Side-chain replacements in a nanobody designed against a glycosyltransferase domain

The target was the glycosyltransferase subfamily 4-like N-terminal domain-containing protein from Cyanobacteriota.

Target sequence: MYSIHKTLQDLGMKILFLDQSGKLGGAELFLLDLAKFYQDNCLVVLFEDGLFRQSLEQKQIPVQVLTAVPFKVRKDSHFFQSLGSLNTVIPLVSKVAQIANNYNIIYANTQKALVVGALASILSRRPLVYHLHDILSDEHFSPINRRLAVILANRFASLIITNSQATQAAFIEAGGQQDKTKVVYNGFEPKKYQIDIDLKDLRQKLDLESRFVVGHFSRLSPWKGQHILLEALTLCPDDTTAIFIGDALFGEEAYAQDLLERTEV

Starting nanobody, numbered sequentially rather than by an antibody scheme: EVKLVESGGGLVQPGGSLRLSCAASGFTGKFHYMGWYRQTPGKQRDLVADINSRGLTRYGDSVKGRFTISRDNTKNTVYLQMNSLKPEDTAVYYCAALRFKDNLSFYWGQGTQVTVSS

The predicted pose of the binder on its target:
Amino acid sequence: MYSIHKTLQDLGMKILFLDQSGKLGGAELFLLDLAKFYQDNCLVVLFEDGLFRQSLEQKQIPVQVLTAVPFKVRKDSHFFQSLGSLNTVIPLVSKVAQIANNYNIIYANTQKALVVGALASILSRRPLVYHLHDILSDEHFSPINRRLAVILANRFASLIITNSQATQAAFIEAGGQQDKTKVVYNGFEPKKYQIDIDLKDLRQKLDLESRFVVGHFSRLSPWKGQHILLEALTLCPDDTTAIFIGDALFGEEAYAQDLLERTEV
Amino acid sequence: EVKLVESGGGLVQPGGSLRLSCAASGFTGKFHYMGWYRQTPGKQRDLVADINSRGLTRYGDSVKGRFTISRDNTKNTVYLQMNSLKPEDTAVYYCAALRFKDNLSFYWGQGTQVTVSS
Repeated sequence: MYSIHKTLQDLGMKILFLDQSGKLGGAELFLLDLAKFYQDNCLVVLFEDGLFRQSLEQKQIPVQVLTAVPFKVRKDSHFFQSLGSLNTVIPLVSKVAQIANNYNIIYANTQKALVVGALASILSRRPLVYHLHDILSDEHFSPINRRLAVILANRFASLIITNSQATQAAFIEAGGQQDKTKVVYNGFEPKKYQIDIDLKDLRQKLDLESRFVVGHFSRLSPWKGQHILLEALTLCPDDTTAIFIGDALFGEEAYAQDLLERTEV
Repeated sequence: EVKLVESGGGLVQPGGSLRLSCAASGFTGKFHYMGWYRQTPGKQRDLVADINSRGLTRYGDSVKGRFTISRDNTKNTVYLQMNSLKPEDTAVYYCAALRFKDNLSFYWGQGTQVTVSS
């Protein structure tokens, strides 16, 4: 992960990061950590205001919100409906392209950022890097949104960073150019996860003393696969226990309820 | 193996000119950025100029208007024309090339000395 970004930092390269979300998802948490390496040598441009902007400001990372052009995409929505009209898109792309003139690289961290970033890259003549955080499959994306992402990445990105080999494989399977891709795994600081607690006492309080414990840490969503783990447990020894840590996001409460009903089996 | 070879450094009087060249060998692609950085003892390397593969240039404030960067993408060569040289321009000048292919997509030359002195 850090070798590419450390090199860019050492060169004094200025990065324009684009992200569509005001919320702290996995892609935004990664960008929050990444932008710290660039300090004043970057700007994060957001298409929505929210907690992500506040978190960036708390870490003294430069941020600008372009909320005059709301740009919302659901995984199953049609991209052209999100654009509305050229009057909505042209000013956003033009503003991003003007900002990009002060930077060396446009870094698209989300799919809507890829669309805007690709057009801004053409206008500003700055190279585009696309960071793909999600598996591009029929189960996760509409065929139109997947095809658009692949076309724009193949044609306009100089580098496509994927967060896993599975993400890279899905991109290639969808028609992505392998020679433009690089797998960069998400990193973390191990010291943040060091705890000083009595594990025997914790296991006793949770009634887990003699159990083999499997932890699943994610939001509750069908594509995170909690239901698959529940099914797998029926094939495990009786002393196997799964712990699910996470919550449902808007629109996924039915999945969370179904999981709860399955746990009675 | 990619290698960057600088040439054109030397001693010059104030107000004079030098032209630096940097040729890349050992690969058949195109660098997304090529440029020049300079370093005086005890200081960080500073950007002098860079140029991307689309021809866009960036200059450090102290050299803008006096230095011109150019590149020949077919030869993977970058040039720095330095005019109206000042004693403050005395430094080791490093060629740099950046490429987004391969894990470590960055290369430095070994540097060439430029000395501006009466």

All structures and effects on binding were computed with a model, and none was measured.

The first candidate carried F100P in CDR3 and was predicted to destabilize the complex. In the starting design, F100 had rested against target I105, P127, S158 and L159, a largely nonpolar patch. With proline, the model could not place the nanobody reliably. Proline both removes the aromatic ring and restricts the backbone, and either effect may have been responsible. The starting design remained the incumbent.

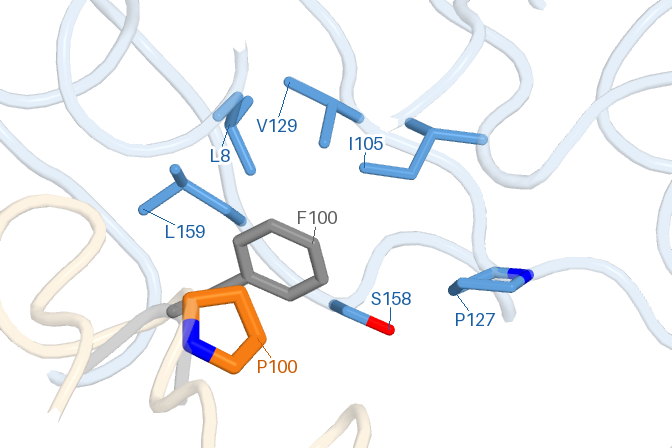
F100P overlaid on the earlier design's pose, with the old side chain in gray, the new one in orange and target residues, including I105, P127, S158 and L159, in blue. Dashes in these pictures mark polar contacts in a single prediction; some don't hold up in repeat predictions, and the text doesn't count them.

The CDR1 replacement Y33F gave a large predicted gain. Y33 had contacted target M13, N104 and P127 and formed a hydrogen bond to the N104 backbone. Phenylalanine gave up that bond but kept the packing and extended it to target I105. Elsewhere, binder R58 gained a hydrogen bond to the backbone of target L11, and binder F100 reached target L8. Removing the hydroxyl probably let the ring settle more closely into a mostly hydrophobic site. This candidate became the incumbent.

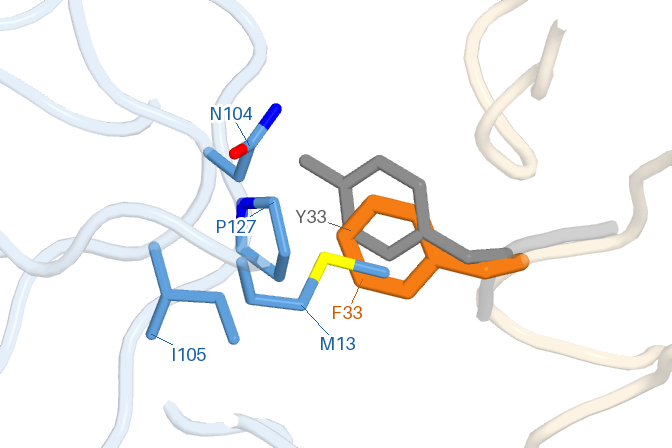
Y33F beside target M13, N104, I105 and P127.

A96Y, at the base of CDR3, was computed to be roughly neutral. Alanine had only grazed target L11, whereas tyrosine packed against it. At the same time, packing was lost between binder R58 and target N104 and between binder F100 and target L8, so the changes may have offset one another. A96 was retained.

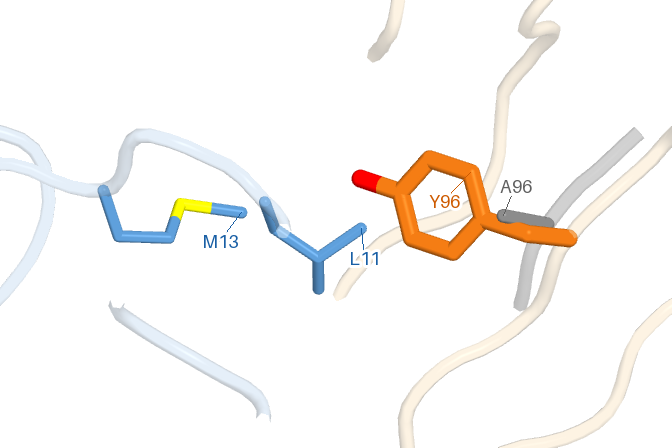
A96Y with target L11 and M13.

With R58L in CDR2, the nanobody was much less likely to bind, by the model. R58 had donated hydrogen bonds to the backbone of target L11 and G12, and had both bonded to and lain against target N104. The leucine candidate yielded no dependable binding geometry and was discarded. A short hydrocarbon side chain cannot make these bonds, which suggested that the site needed the reach and polar end of arginine.

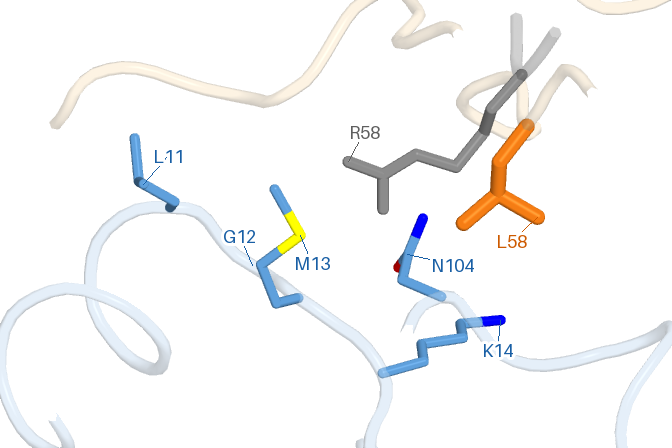
R58L near target L11, G12, M13, K14 and N104.

F33H in CDR1 was computed to be strongly unfavorable. The incumbent's phenyl ring lay against target M13, N104, I105 and P127, but the placement of the histidine candidate was too uncertain for contacts to be assigned. Histidine is smaller and more polar than phenylalanine. Taken with the tyrosine comparison, this pointed to a preference for a wholly nonpolar ring, and F33 was kept.

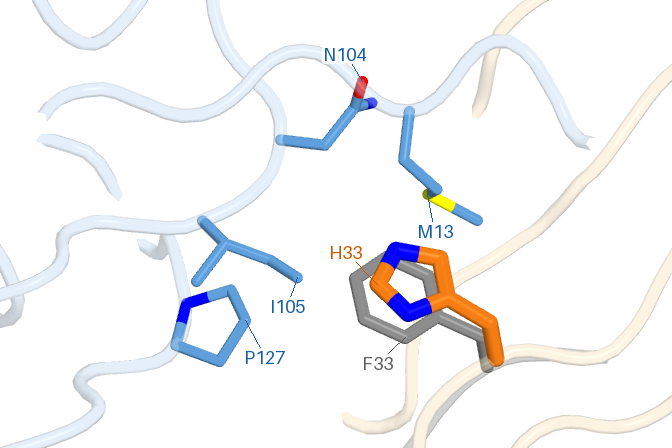
F33H with target M13, N104, I105 and P127.

The next candidate, N52W in CDR2, incurred a large predicted loss. N52 had formed a hydrogen bond to the backbone of target R125, which tryptophan exchanged for packing against target P127. Binder H32 also lost its hydrogen bond and packing with target S158, and binder F33 lost contact with target N104. The bulky indole appeared to disturb its neighbors as well as removing a polar anchor. The incumbent was unchanged.

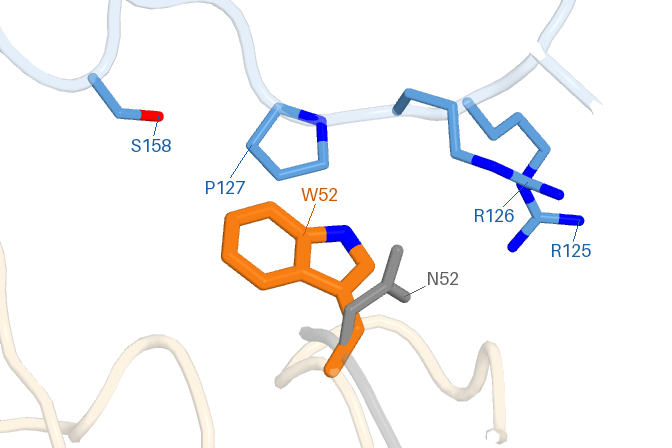
N52W beside target R125, R126, P127 and S158.

L56W, also in CDR2, was predicted to destabilize the complex. Leucine had lain along both R125 and R126 of the target, whereas tryptophan touched only R126. Arginine offers an aliphatic stem for hydrophobic packing, and leucine may have fitted this pair better than a broad, rigid ring. The replacement was not adopted.

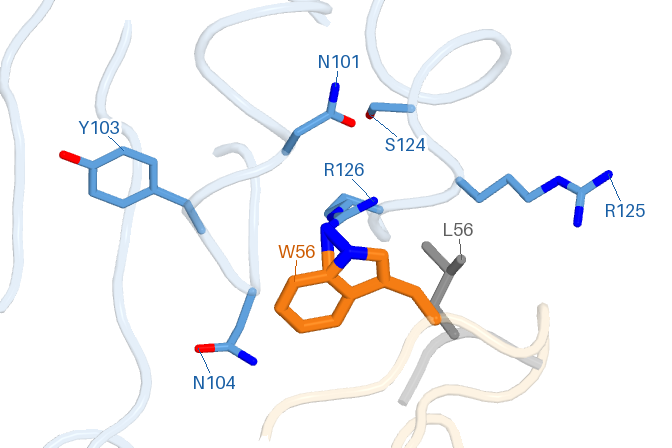
L56W and the surrounding target residues, including S124, R125 and R126.

Combining N52F in CDR2 with L104Y in CDR3 was computed to be highly unfavorable. F52 packed against target M13, N104 and P127 but lacked the hydrogen bond to the R125 backbone. Binder L104 had contacted target I4 and T7; tyrosine kept these, added packing with target S3 and K182, and formed hydrogen bonds to T7 and the S3 backbone. Meanwhile, binder F33 lost target N104 and I105, and binder H32 lost its bond to target S158. F52 may have intruded on the surface used by F33, although the effects of the two replacements could not be separated. Neither was carried forward.

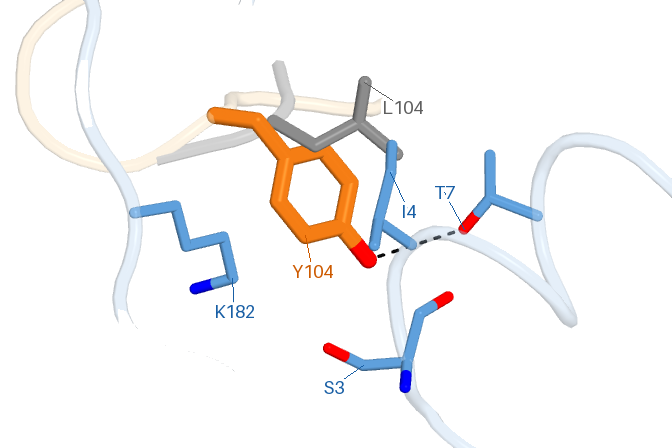
L104Y with target S3, I4, T7 and K182.

N52S likewise left the nanobody far less likely to bind, by the model. No reliable arrangement of the complex emerged to compare with the incumbent, in which N52 bonded to the backbone of target R125. Because serine is small, crowding could not explain every loss at this position. More plausibly, the asparagine amide had a length and geometry that neither a short hydroxyl nor an aromatic ring reproduced. N52 stayed in place.

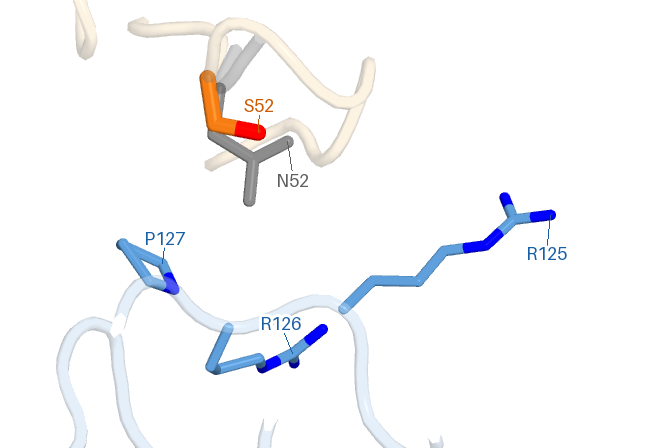
N52S near target R125, R126 and P127.

A predicted loss followed the CDR2 replacement R54G. The arginine side chain had packed against target R125, and glycine left only a marginal contact. The missing packing was a likely cause, perhaps together with greater loop flexibility, and the candidate was set aside.

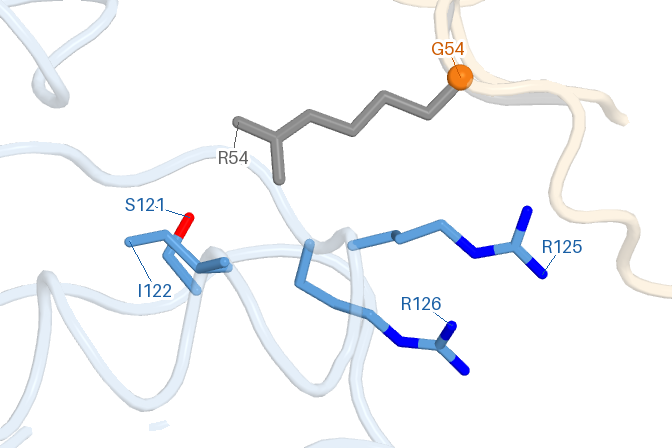
R54G with target S121, I122, R125 and R126.

F100N in CDR3 was predicted to destabilize the complex severely. In the incumbent, F100 contacted target L8, S158 and L159, whereas the asparagine candidate could not be positioned with confidence. A small polar amide is a poor partner for leucine side chains. As with proline, the result was consistent with a need for a substantial hydrophobic group here, and F100 was retained.

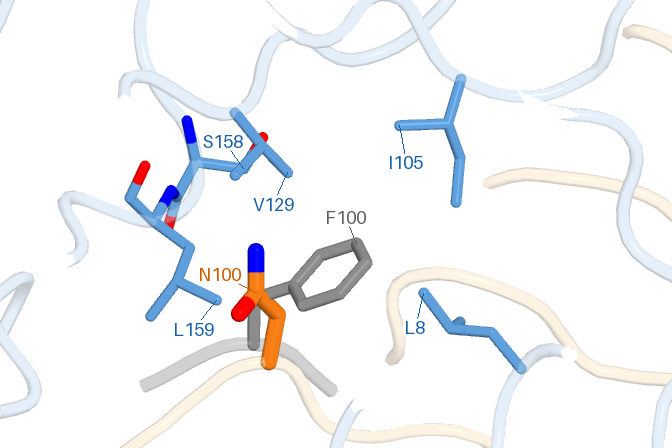
F100N overlaid on the earlier design's pose, with target L8, I105, V129, S158 and L159.

Further along CDR3, F106L was computed to be favorable. Leucine contacted the same helical target residues as phenylalanine had, T7 and L11, while binder F100 lost its packing against target L8. These contacts did not explain the gain, although the smaller aliphatic side chain may have fitted the helix more comfortably. The candidate, now carrying Y33F and F106L, became the incumbent.

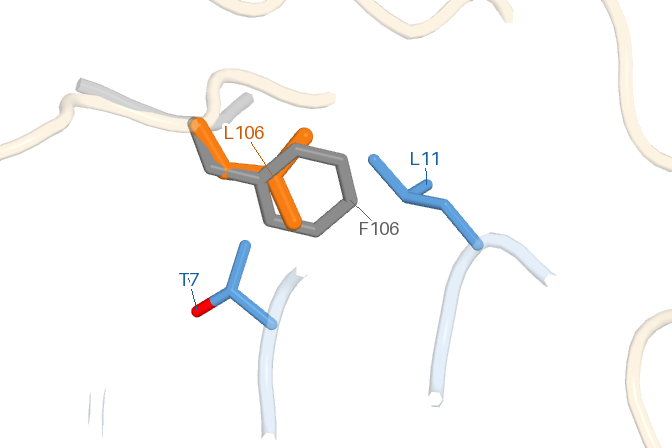
F106L beside target T7 and L11.

R54N in CDR2 and N103G in CDR3, introduced together, produced a predicted gain. N54 preserved the packing against target R125 and added hydrogen bonding, both from its own backbone and to the backbone of R125. It also removed a positive charge next to that arginine; glycine at 54 had done so too, but without keeping the packing. Binder N103 had only brushed target K182, and G103 remained at the margin of target I4, L159 and K182. Elsewhere, binder F100 gained target V129 and binder L104 gained target L8, while binder L98 lost target L11. Better polar pairing in CDR2 and an adjustment of CDR3 could each have contributed, but neither replacement was tested alone. Both passed into the new incumbent.

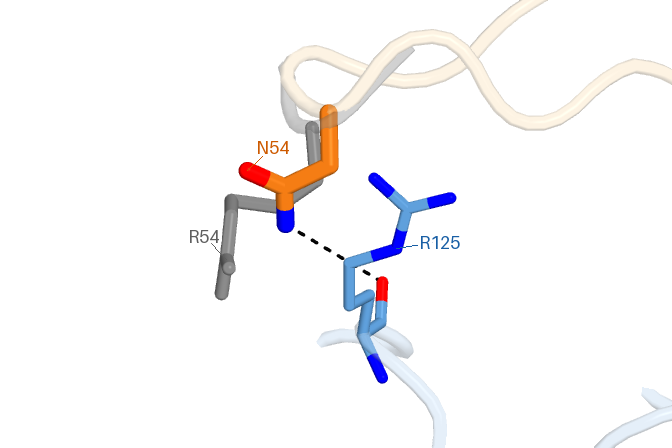
R54N with target R125.

Pairing N52F in CDR2 with F100W in CDR3 resulted in a large predicted loss. F52 touched target P127 in place of the hydrogen bond to the R125 backbone. W100 kept the contacts of phenylalanine with target V129, S158 and L159 and added I105, and binder L98 regained target L11. However, binder F33 lost its packing against target N104, I105 and P127, suggesting that the enlarged side chains displaced it. The result resembled those of the other candidates with an aromatic residue at 52, but the contribution of F100W itself remained unknown. The incumbent was retained.

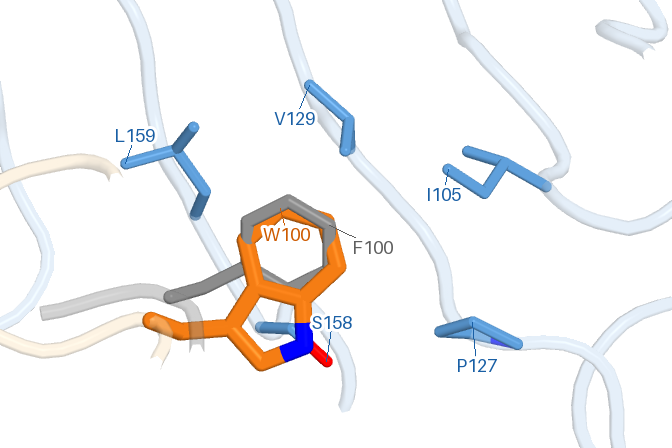
F100W among target I105, P127, V129, S158 and L159.

The best design overall carried Y33F, R54N, N103G and F106L. By the model, it was much more likely to bind than the starting nanobody, and its interface was predicted with confidence.

Final sequence: EVKLVESGGGLVQPGGSLRLSCAASGFTGKFHFMGWYRQTPGKQRDLVADINSNGLTRYGDSVKGRFTISRDNTKNTVYLQMNSLKPEDTAVYYCAALRFKDGLSLYWGQGTQVTVSS

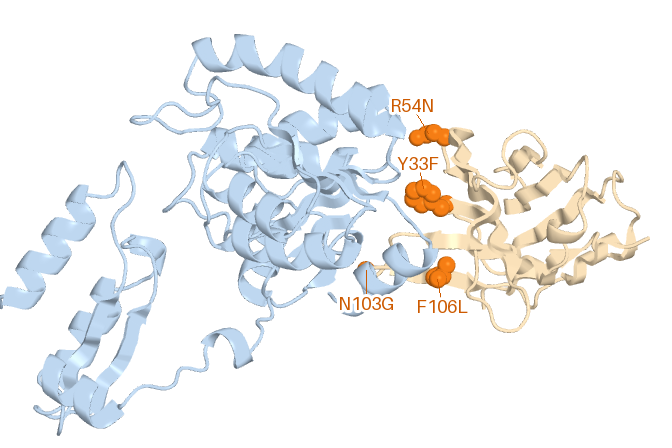
The whole final complex, with the target in pale blue, the nanobody in pale orange and the side chains that differ from the start as orange spheres.

Taken together, the predictions favored a binder that combined nonpolar packing with hydrogen bonds to the backbone of the target's loops. Phenylalanine was preferred at binder position 33, against target M13, N104, I105 and P127, and at 100, against target V129, S158 and L159. The polar anchors were binder N52, bonded to target R125, and binder R58, bonded to target L11, G12 and N104. Leucine was favored over the aromatic residues tried at 56, along target R125 and R126, and at 106, on target T7 and L11. Asparagine at 54 and glycine at 103 were supported as a pair. Binder H32, Y37, L104 and W108 completed the modelled interface, although their requirements were not tested individually.

The predictions argued against polar rings at 33, proline or a small polar residue at 100, glycine at 54, and replacements that gave up the hydrogen bonds of N52 or R58. Added bulk also brought no predicted benefit, and the candidates that made new contacts at the expense of those of F33 were computed to be strongly unfavorable.